The target is a bacterial beta-hydroxyacyl-ACP dehydratase.

Target sequence: MKKLNTDSIEKALLESLTEYTVDRGEDVSVNGTYVFQPDFPCFQGHFPDQPILPGIIQMAAVRSLATKALNQQLVPTTTGRIKFRGFIQPKEQISITVNLKKHQTTWRAVFSISRGNETVATGRIDFCEKILDLCD

Starting binder: MITISLDPEKKRLKISDGDHEYYFYADPAILEFFAERLREAPSRRELLLIIGTLAAAPAGTDRDDSDELLALFLAFDELQ

This is the structural model for those sequences.
């Protein structure tokens, strides 16, 4: 039986990321540029005449980019002030910026998603680091 | 159980999964489009993607916290 591992959303997100930069000062700042092609898995069947990137996929992209910047698996714990101001469609060049602050055992990620100079989403996701089984 | 209630006069779509209620405000034609798709969704994965797409619609309001979005995100993440 063939497992659908190759249809992973994380793989599709990484393939849609065309470039990124990380600035590691006291806080970590990461910017990633994305282009979601028409065959990105979450467009199929959503909606043939009006493809729209789901907001939960935008949140997954924020986590994916933060994971690349921190080289750590992240588990979301809280969110706040998430606002979507516009639809994201295939072939649009999207910029995601995530500013990450560590507070004790958590990371607060404040993000902005833009299309050109237009902000299409903003918000905050708090993450904790996933604990590995191997050590303490 | 997912239930869907459209109130065109309030320009509001309510979605309930028994534990949480999600409220979306938009032009009634947009809400009708999503309500139809939600009622026809063939799986929970598709349902969550449709809700996530509606959540990305501009609402024209300042909403504080998106606890509903976190719950949807975690539910979708579990389905992978």
């Amino acid at each position: 039986m063939k497992k659908l591992n190759t249809d992973s959303i994380e793989k599709a997100l990484l393939e849609s990321l065309t470039e990124y930069t990380v600035d590691r000062g006291e806080d970590v700042s990461v910017n990633g540029t994305y282009v979601f092609q028409p065959d990105f898995p979450c467009f199929q069947g959503h909606f043939p005449d009006q493809p729209i990137l789901p907001g939960i996929i935008q949140m997954a992209a924020v986590r994916s980019l933060a994971t690349k910047a921190l080289n750590q698996q992240l588990v979301p714990t809280t969110t706040g002030r998430i606002k979507f101001r516009g639809f994201i469609q295939p072939k649009e060049q999207i910029s995601i910026t995530v500013n990450l602050k560590k507070h004790q055992t958590t990371w607060r990620a404040v993000f902005s998603i833009s299309r050109g100079n237009e902000t299409v989403a903003t918000g905050r996701i708090d993450f904790c680091e996933k604990i590995l089984d191997l050590c303490d | 159980m997912i239930t869907i209630s459209l109130d065109p006069e309030k320009k509001r779509l309510k979605i309930s999964d028994g534990d949480h209620e999600y409220y979306f405000y938009a032009d009634p034609a947009i809400l009708e489009f999503f309500a139809e798709r939600l009622r026809e969704a063939p799986s929970r994965r598709e349902l969550l993607l449709i809700i996530g797409t509606l959540a990305a619609a501009p609402a024209g309001t300042d909403r504080d916290d998106s606890d509903e979005l976190l719950a949807l995100f975690l539910a979708f993440d579990e389905l992978q």

All structures and binding outcomes here come from computation, and none has been measured.

## Candidate 1: A56V

Q: The starting binder is the first template, the best design so far. What does A56V, in its second helix, do?

A: It gives a better predicted binder. Alanine rests against target F84, while the larger valine also reaches F87, probably covering this aromatic patch more fully. Binder A57 loosens its contact with target F87, and binder F33 and F34 gain contact with target H46. A56V joins the template.

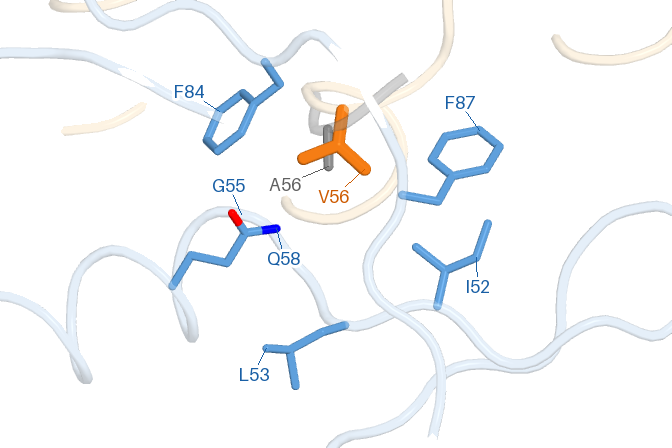
A56V near target I52, F84 and F87, with the old side chain gray, the new one orange and target residues blue. Dashes in these pictures mark polar contacts in a single prediction; the description keeps to bonds found in a majority of the models.

## Candidate 2: S66Q

Q: How does S66Q, in helix 3, fare?

A: It is a far poorer predicted binder. Serine lies against target T79 and G80 and hydrogen-bonds to the backbone of R81 and I82. With glutamine, probably too long for this spot, the binder cannot be placed reliably.

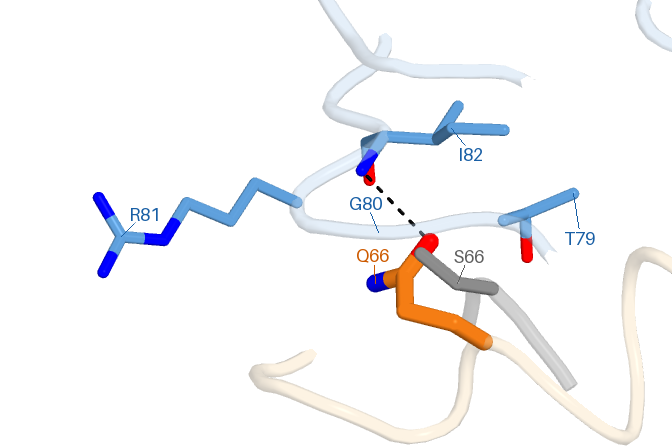
S66Q beside target T79, G80, R81 and I82.

## Candidate 3: A57E

Q: What if A57E adds a charge to the loop after helix 2?

A: The result is a far poorer predicted binder. Alanine only grazes target F87, and the mutant has no dependable binding position. A carboxylate may be unwelcome beside that nonpolar ring.

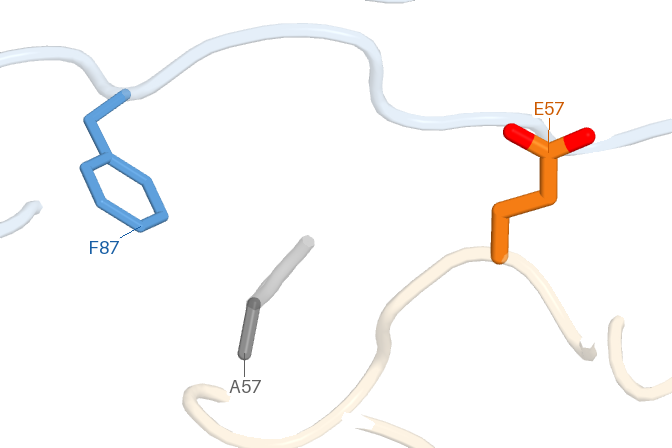
A57E near target F87, with the variant laid onto the template's pose.

## Candidate 4: F33Y and R45Y

Q: What comes of pairing F33Y in helix 1 with R45Y in helix 2?

A: They make a far poorer predicted binder. Binder F33 contacts target G45, H46 and F47, while binder R45 sits near the like-charged target K2. Despite removing that potential repulsion, the pair yields no convincing complex, and neither mutation can be blamed alone.

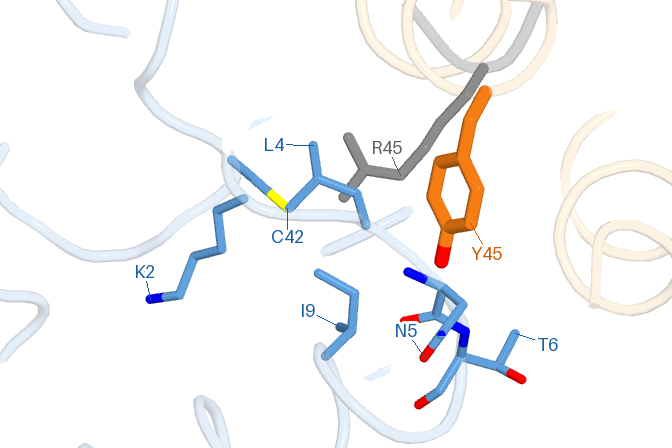
R45Y near target K2, N5, I9 and C42.

## Candidate 5: F33W and F73Y

Q: How do F33W in helix 1 and F73Y in helix 3 compare with the template?

A: Predicted binding is about the same. Both rings keep their neighbors, which for binder Y73 are target I56, M59, A60, R63 and P76. The tyrosine adds a hydrogen bond to target R63, while binder L70 loses contact with target P76. Neither mutation is kept.

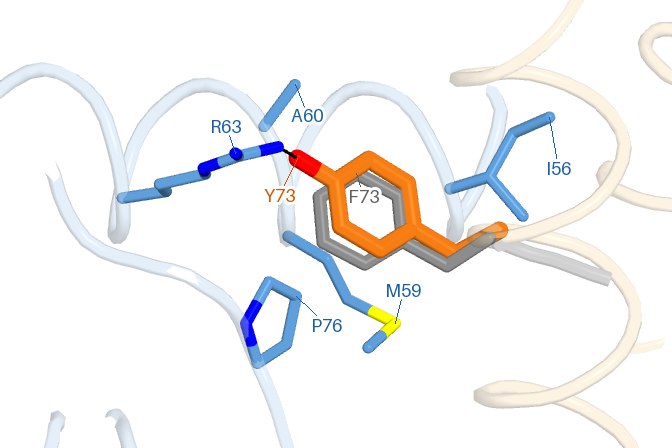
F73Y among target I56, M59, A60, R63 and P76.

## Candidate 6: T53N

Q: What does T53N do in helix 2?

A: It produces a far poorer predicted binder. Threonine leans on target I52, whereas asparagine leaves the binding arrangement uncertain. Trading a methyl-bearing side chain for a more polar amide probably suits that hydrophobic neighbor badly.

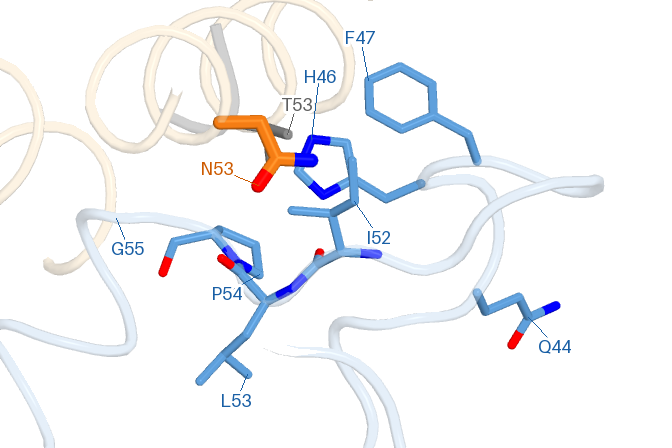
T53N near target H46, F47, I52 and P54.

## Candidate 7: L74Y

Q: What happens with L74Y, in helix 3?

A: This is a poorer predicted binder. Tyrosine keeps leucine's contact with target P76 and adds a hydrogen bond to its backbone. Elsewhere, binder E46 and L49 lose contact with target Q44, which may outweigh the gain.

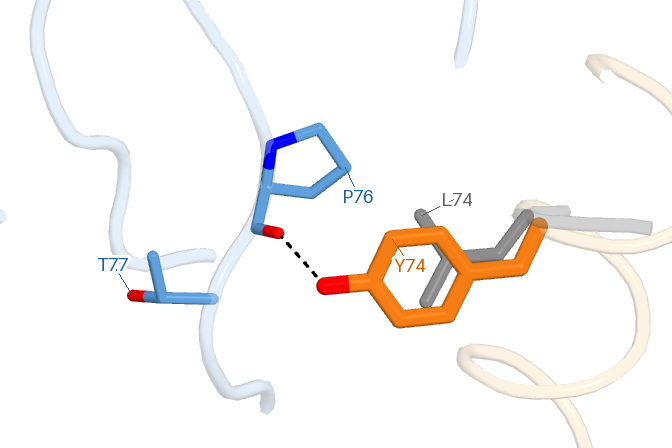
L74Y beside target P76 and T77.

## Candidate 8: A59S

Q: What is the effect of A59S, in the loop between helices 2 and 3?

A: The candidate is a better predicted binder and becomes the template. Neither alanine nor serine touches the target consistently. Binder F34 moves from target H46 back to F47, and binder F33 loses target G45 and H46, but these shifts do not clearly explain the gain.

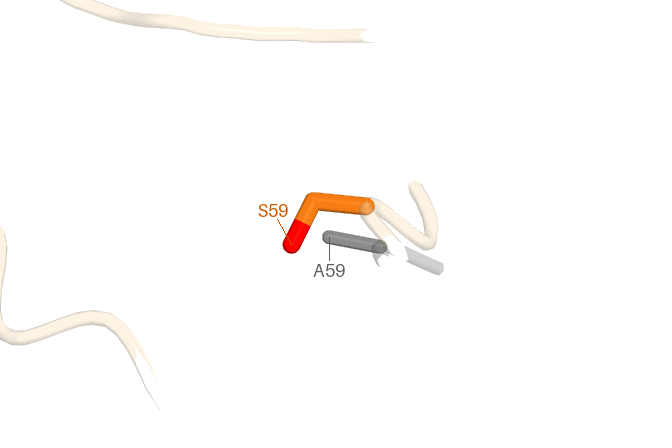
A59S, with no target residue close enough to draw.

## Candidate 9: G52S and F73W

Q: How does the binder respond to G52S in helix 2 with F73W in helix 3?

A: It is a comparable predicted binder, so the template stands. Serine keeps glycine's backbone hydrogen bond to target G55 and adds bonds to the backbone of G55 and I56. Tryptophan extends the ring's contacts to target I56, I125 and F127, while binder L74 loses target P76. The extra contacts bring no net benefit.

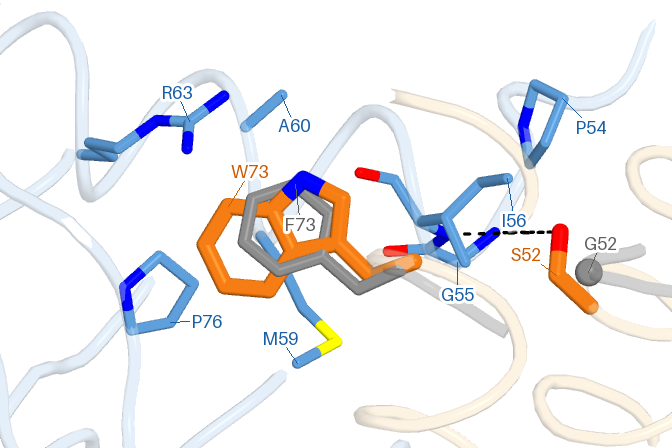
F73W and G52S near target G55, I56, M59, R63 and P76.

## Candidate 10: Q80D

Q: What does Q80D do at the binder's C-terminus?

A: It makes a far poorer predicted binder. Glutamine brushes target L4, T6 and I9, whereas the shorter, charged aspartate settles against N5. Binder F34 also loses target F47. These modest changes leave the size of the drop unexplained.

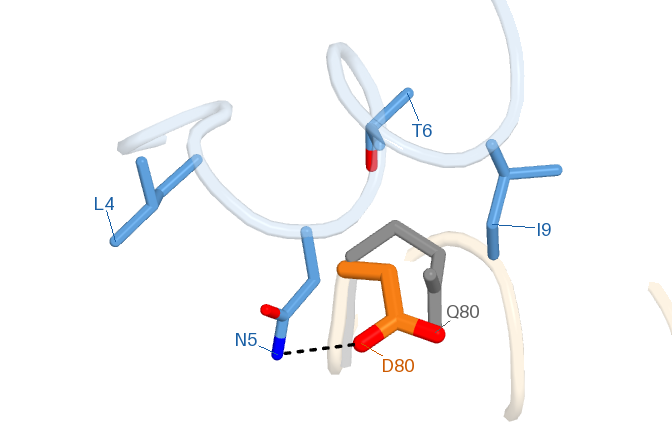
Q80D near target L4, N5, T6 and I9.

## Candidate 11: L69I

Q: L69I swaps one isomer for another in helix 3. What follows?

A: The candidate is a poorer predicted binder. Both side chains meet target M59, I82 and F84, so the contacts offer no explanation. Isoleucine branches closer to the backbone, which may fit the helix or this hydrophobic surface less well.

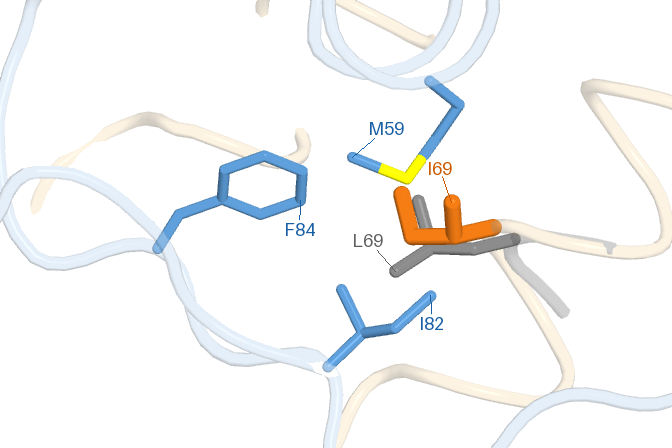
L69I against target M59, I82 and F84.

## Candidate 12: D65W and F73W

Q: What about two tryptophans, D65W just before helix 3 and F73W within it?

A: Together they give a poorer predicted binder. Binder D65 has no lasting target contact, while W65 touches target F84 and forms a backbone hydrogen bond with I82. Binder W73 again reaches target I125 and F127. This pair alone cannot show which mutation is costly.

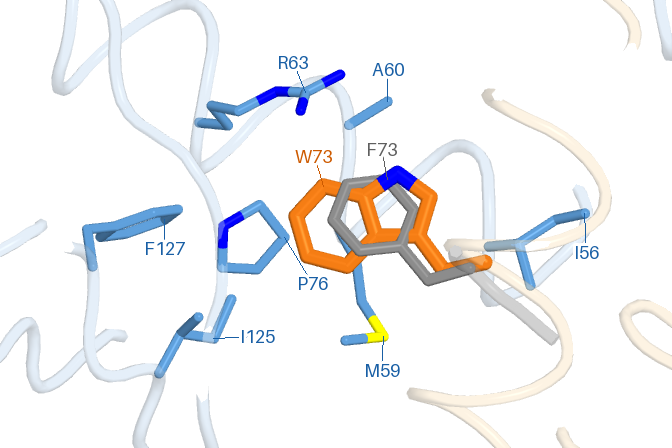
F73W among target I56, M59, P76, I125 and F127.

## Candidate 13: D65W

Q: How does D65W fare by itself?

A: It too is a poorer predicted binder, so it could account for the previous result. It makes the same contacts with target I82 and F84, and binder D62 again gains a salt bridge to target R85. The cost may lie within the binder, since aspartate often stabilizes the start of a helix.

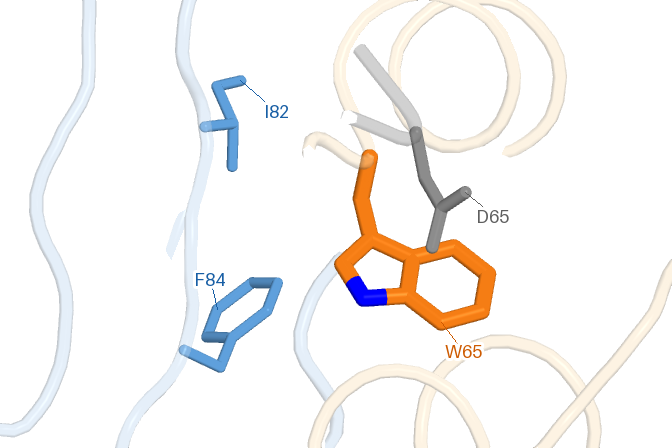
D65W beside target I82 and F84.

## Candidate 14: L49E

Q: What does L49E do in helix 2?

A: It yields a far poorer predicted binder. Leucine nestles among target C42, H46, P54, I56 and I57. With glutamate no reliable complex emerges, probably because burying a charge in this largely nonpolar site is costly.

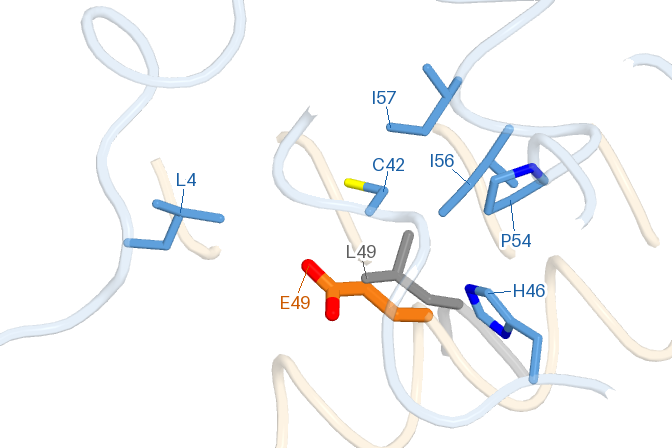
L49E among target C42, H46, P54, I56 and I57.

## Candidate 15: R37M and G52W

Q: What results from R37M in helix 1 plus G52W in helix 2?

A: This is a far poorer predicted binder, with no well-defined placement. In the template, binder R37 lies against target F47, and binder G52 bonds backbone to backbone with target G55. Tryptophan plausibly obstructs so close an approach, though R37M may also contribute.

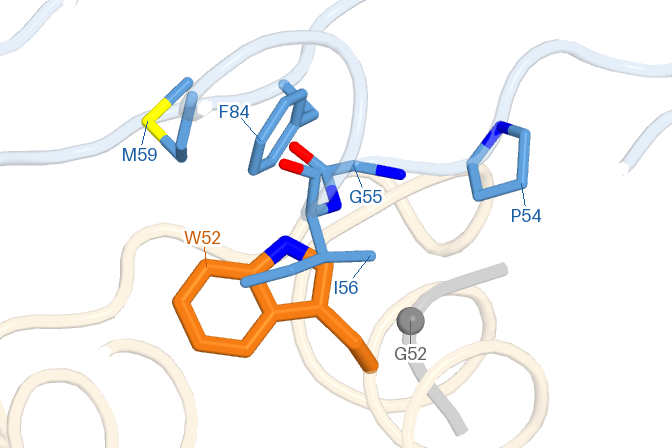
G52W near target P54, G55, I56, M59 and F84.

## Candidate 16: G52S and G60T

Q: What if G52S is combined with the loop mutation G60T?

A: The pair makes a far better predicted binder, and both enter the template. Serine again adds hydrogen bonds to the backbone of target G55 and I56, and binder I50 gains contact with target F47. Binder position 60 has no steady target partner before or after. A small hydroxyl seems well suited to exposed backbone, but G52S brings no gain alongside F73W, so it cannot take sole credit.

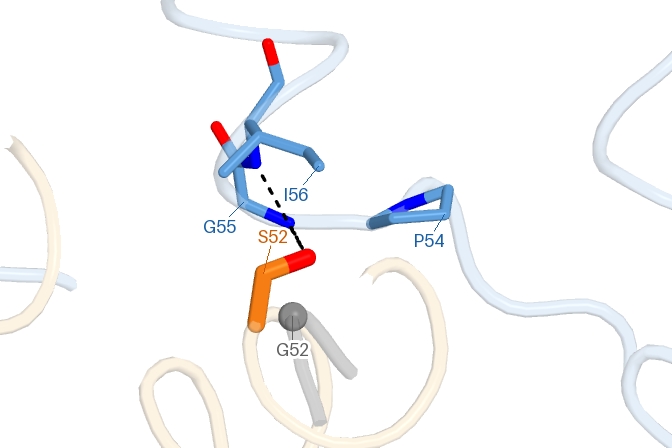
G52S beside target P54, G55 and I56.

## Candidate 17: S66T

Q: S66T adds a methyl group in helix 3. How does it compare?

A: It is a poorer predicted binder. Threonine preserves serine's contacts along target T79 to I82, including the hydrogen bonds, so no lost interaction accounts for this. Taken with S66Q, it suggests there is little room for extra bulk.

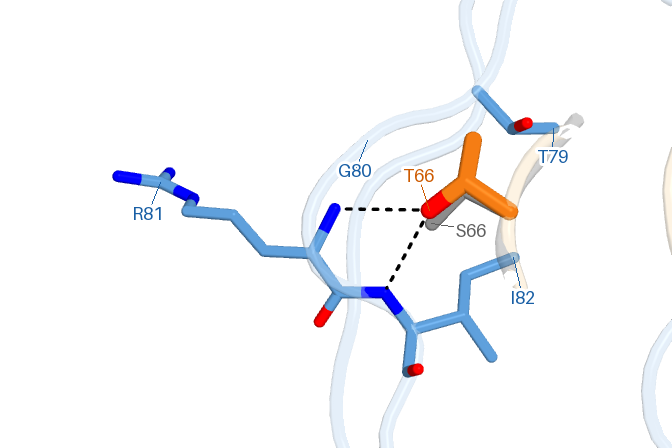
S66T beside target T79, G80, R81 and I82.

## Candidate 18: T61E and F73W

Q: What do the loop mutation T61E and F73W achieve together?

A: Predicted binding is essentially unchanged, and neither is kept. Binder position 61 makes no persistent target contact in either form. Tryptophan once more reaches target I125 and F127, while binder L74 loses target P76, perhaps offsetting the added surface.

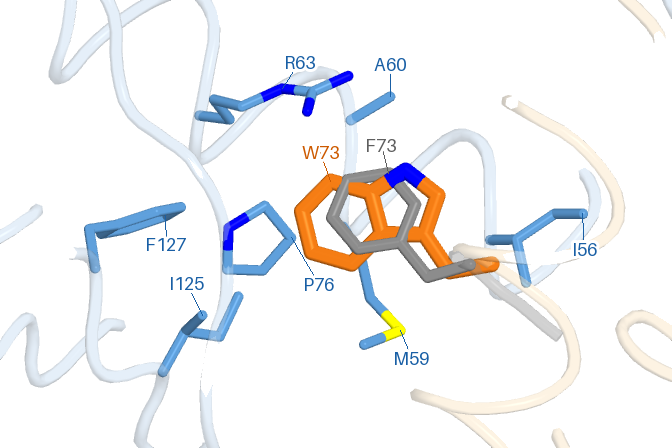
F73W among target I56, M59, R63, I125 and F127.

## Candidate 19: R45K and R63Q

Q: What is the effect of R45K in helix 2 with R63Q in the binder's following loop?

A: They give a better predicted binder, and both are kept. Binder R45 skims target N5, I9 and C42, whereas lysine has no steady contact. Binder R63 only brushes target K83, while Q63 forms a backbone hydrogen bond to it. Removing a positive charge near K83 may help, but neither mutation is tested alone.

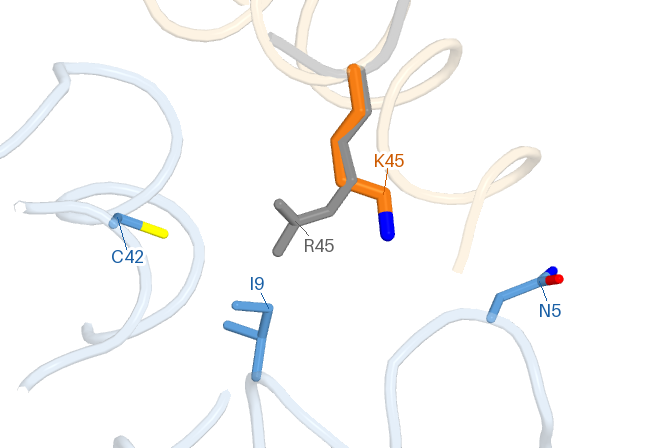
R45K near target N5, I9 and C42.

## The resulting design

Candidate 19 is the best overall and a far better predicted binder than the start. It carries R45K, G52S, A56V, A59S, G60T and R63Q.

Final sequence: MITISLDPEKKRLKISDGDHEYYFYADPAILEFFAERLREAPSRKELLLIISTLAVAPSTTDQDDSDELLALFLAFDELQ

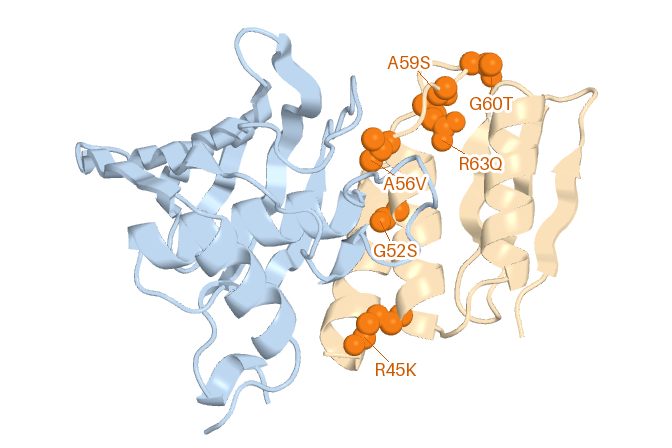
The final complex, with the target pale blue, the binder pale orange and side chains that differ from the start as orange spheres.

## What this target wants

The predictions favor hydrophobic side chains at several anchors: binder L49 against target C42, P54, I56 and I57, binder V56 against target F84 and F87, and binder L69 against target M59, I82 and F84. Binder position 73 suits an aromatic ring, though tyrosine and tryptophan, tested only in pairs, show no advantage over phenylalanine. Binder F33, F34, R37 and I50 gather around target F47.

Where the binder meets target backbone, small polar residues are favored: serine at 66, and serine at 52 when paired with T60. Binder T53 combines contact with target I52 and a hydrogen bond to target H46, and binder D77 retains a salt bridge to target R63. Loop positions also deserve attention, since A59S improves predicted binding without a steady contact.

The predictions argue against acidic residues at binder positions 49, 57 and 80, added bulk at 65, 66 and 74, and probably a large residue at 52. Even conservative swaps such as T53N, L69I and S66T weaken predicted binding, and extra contacts alone do not ensure a gain.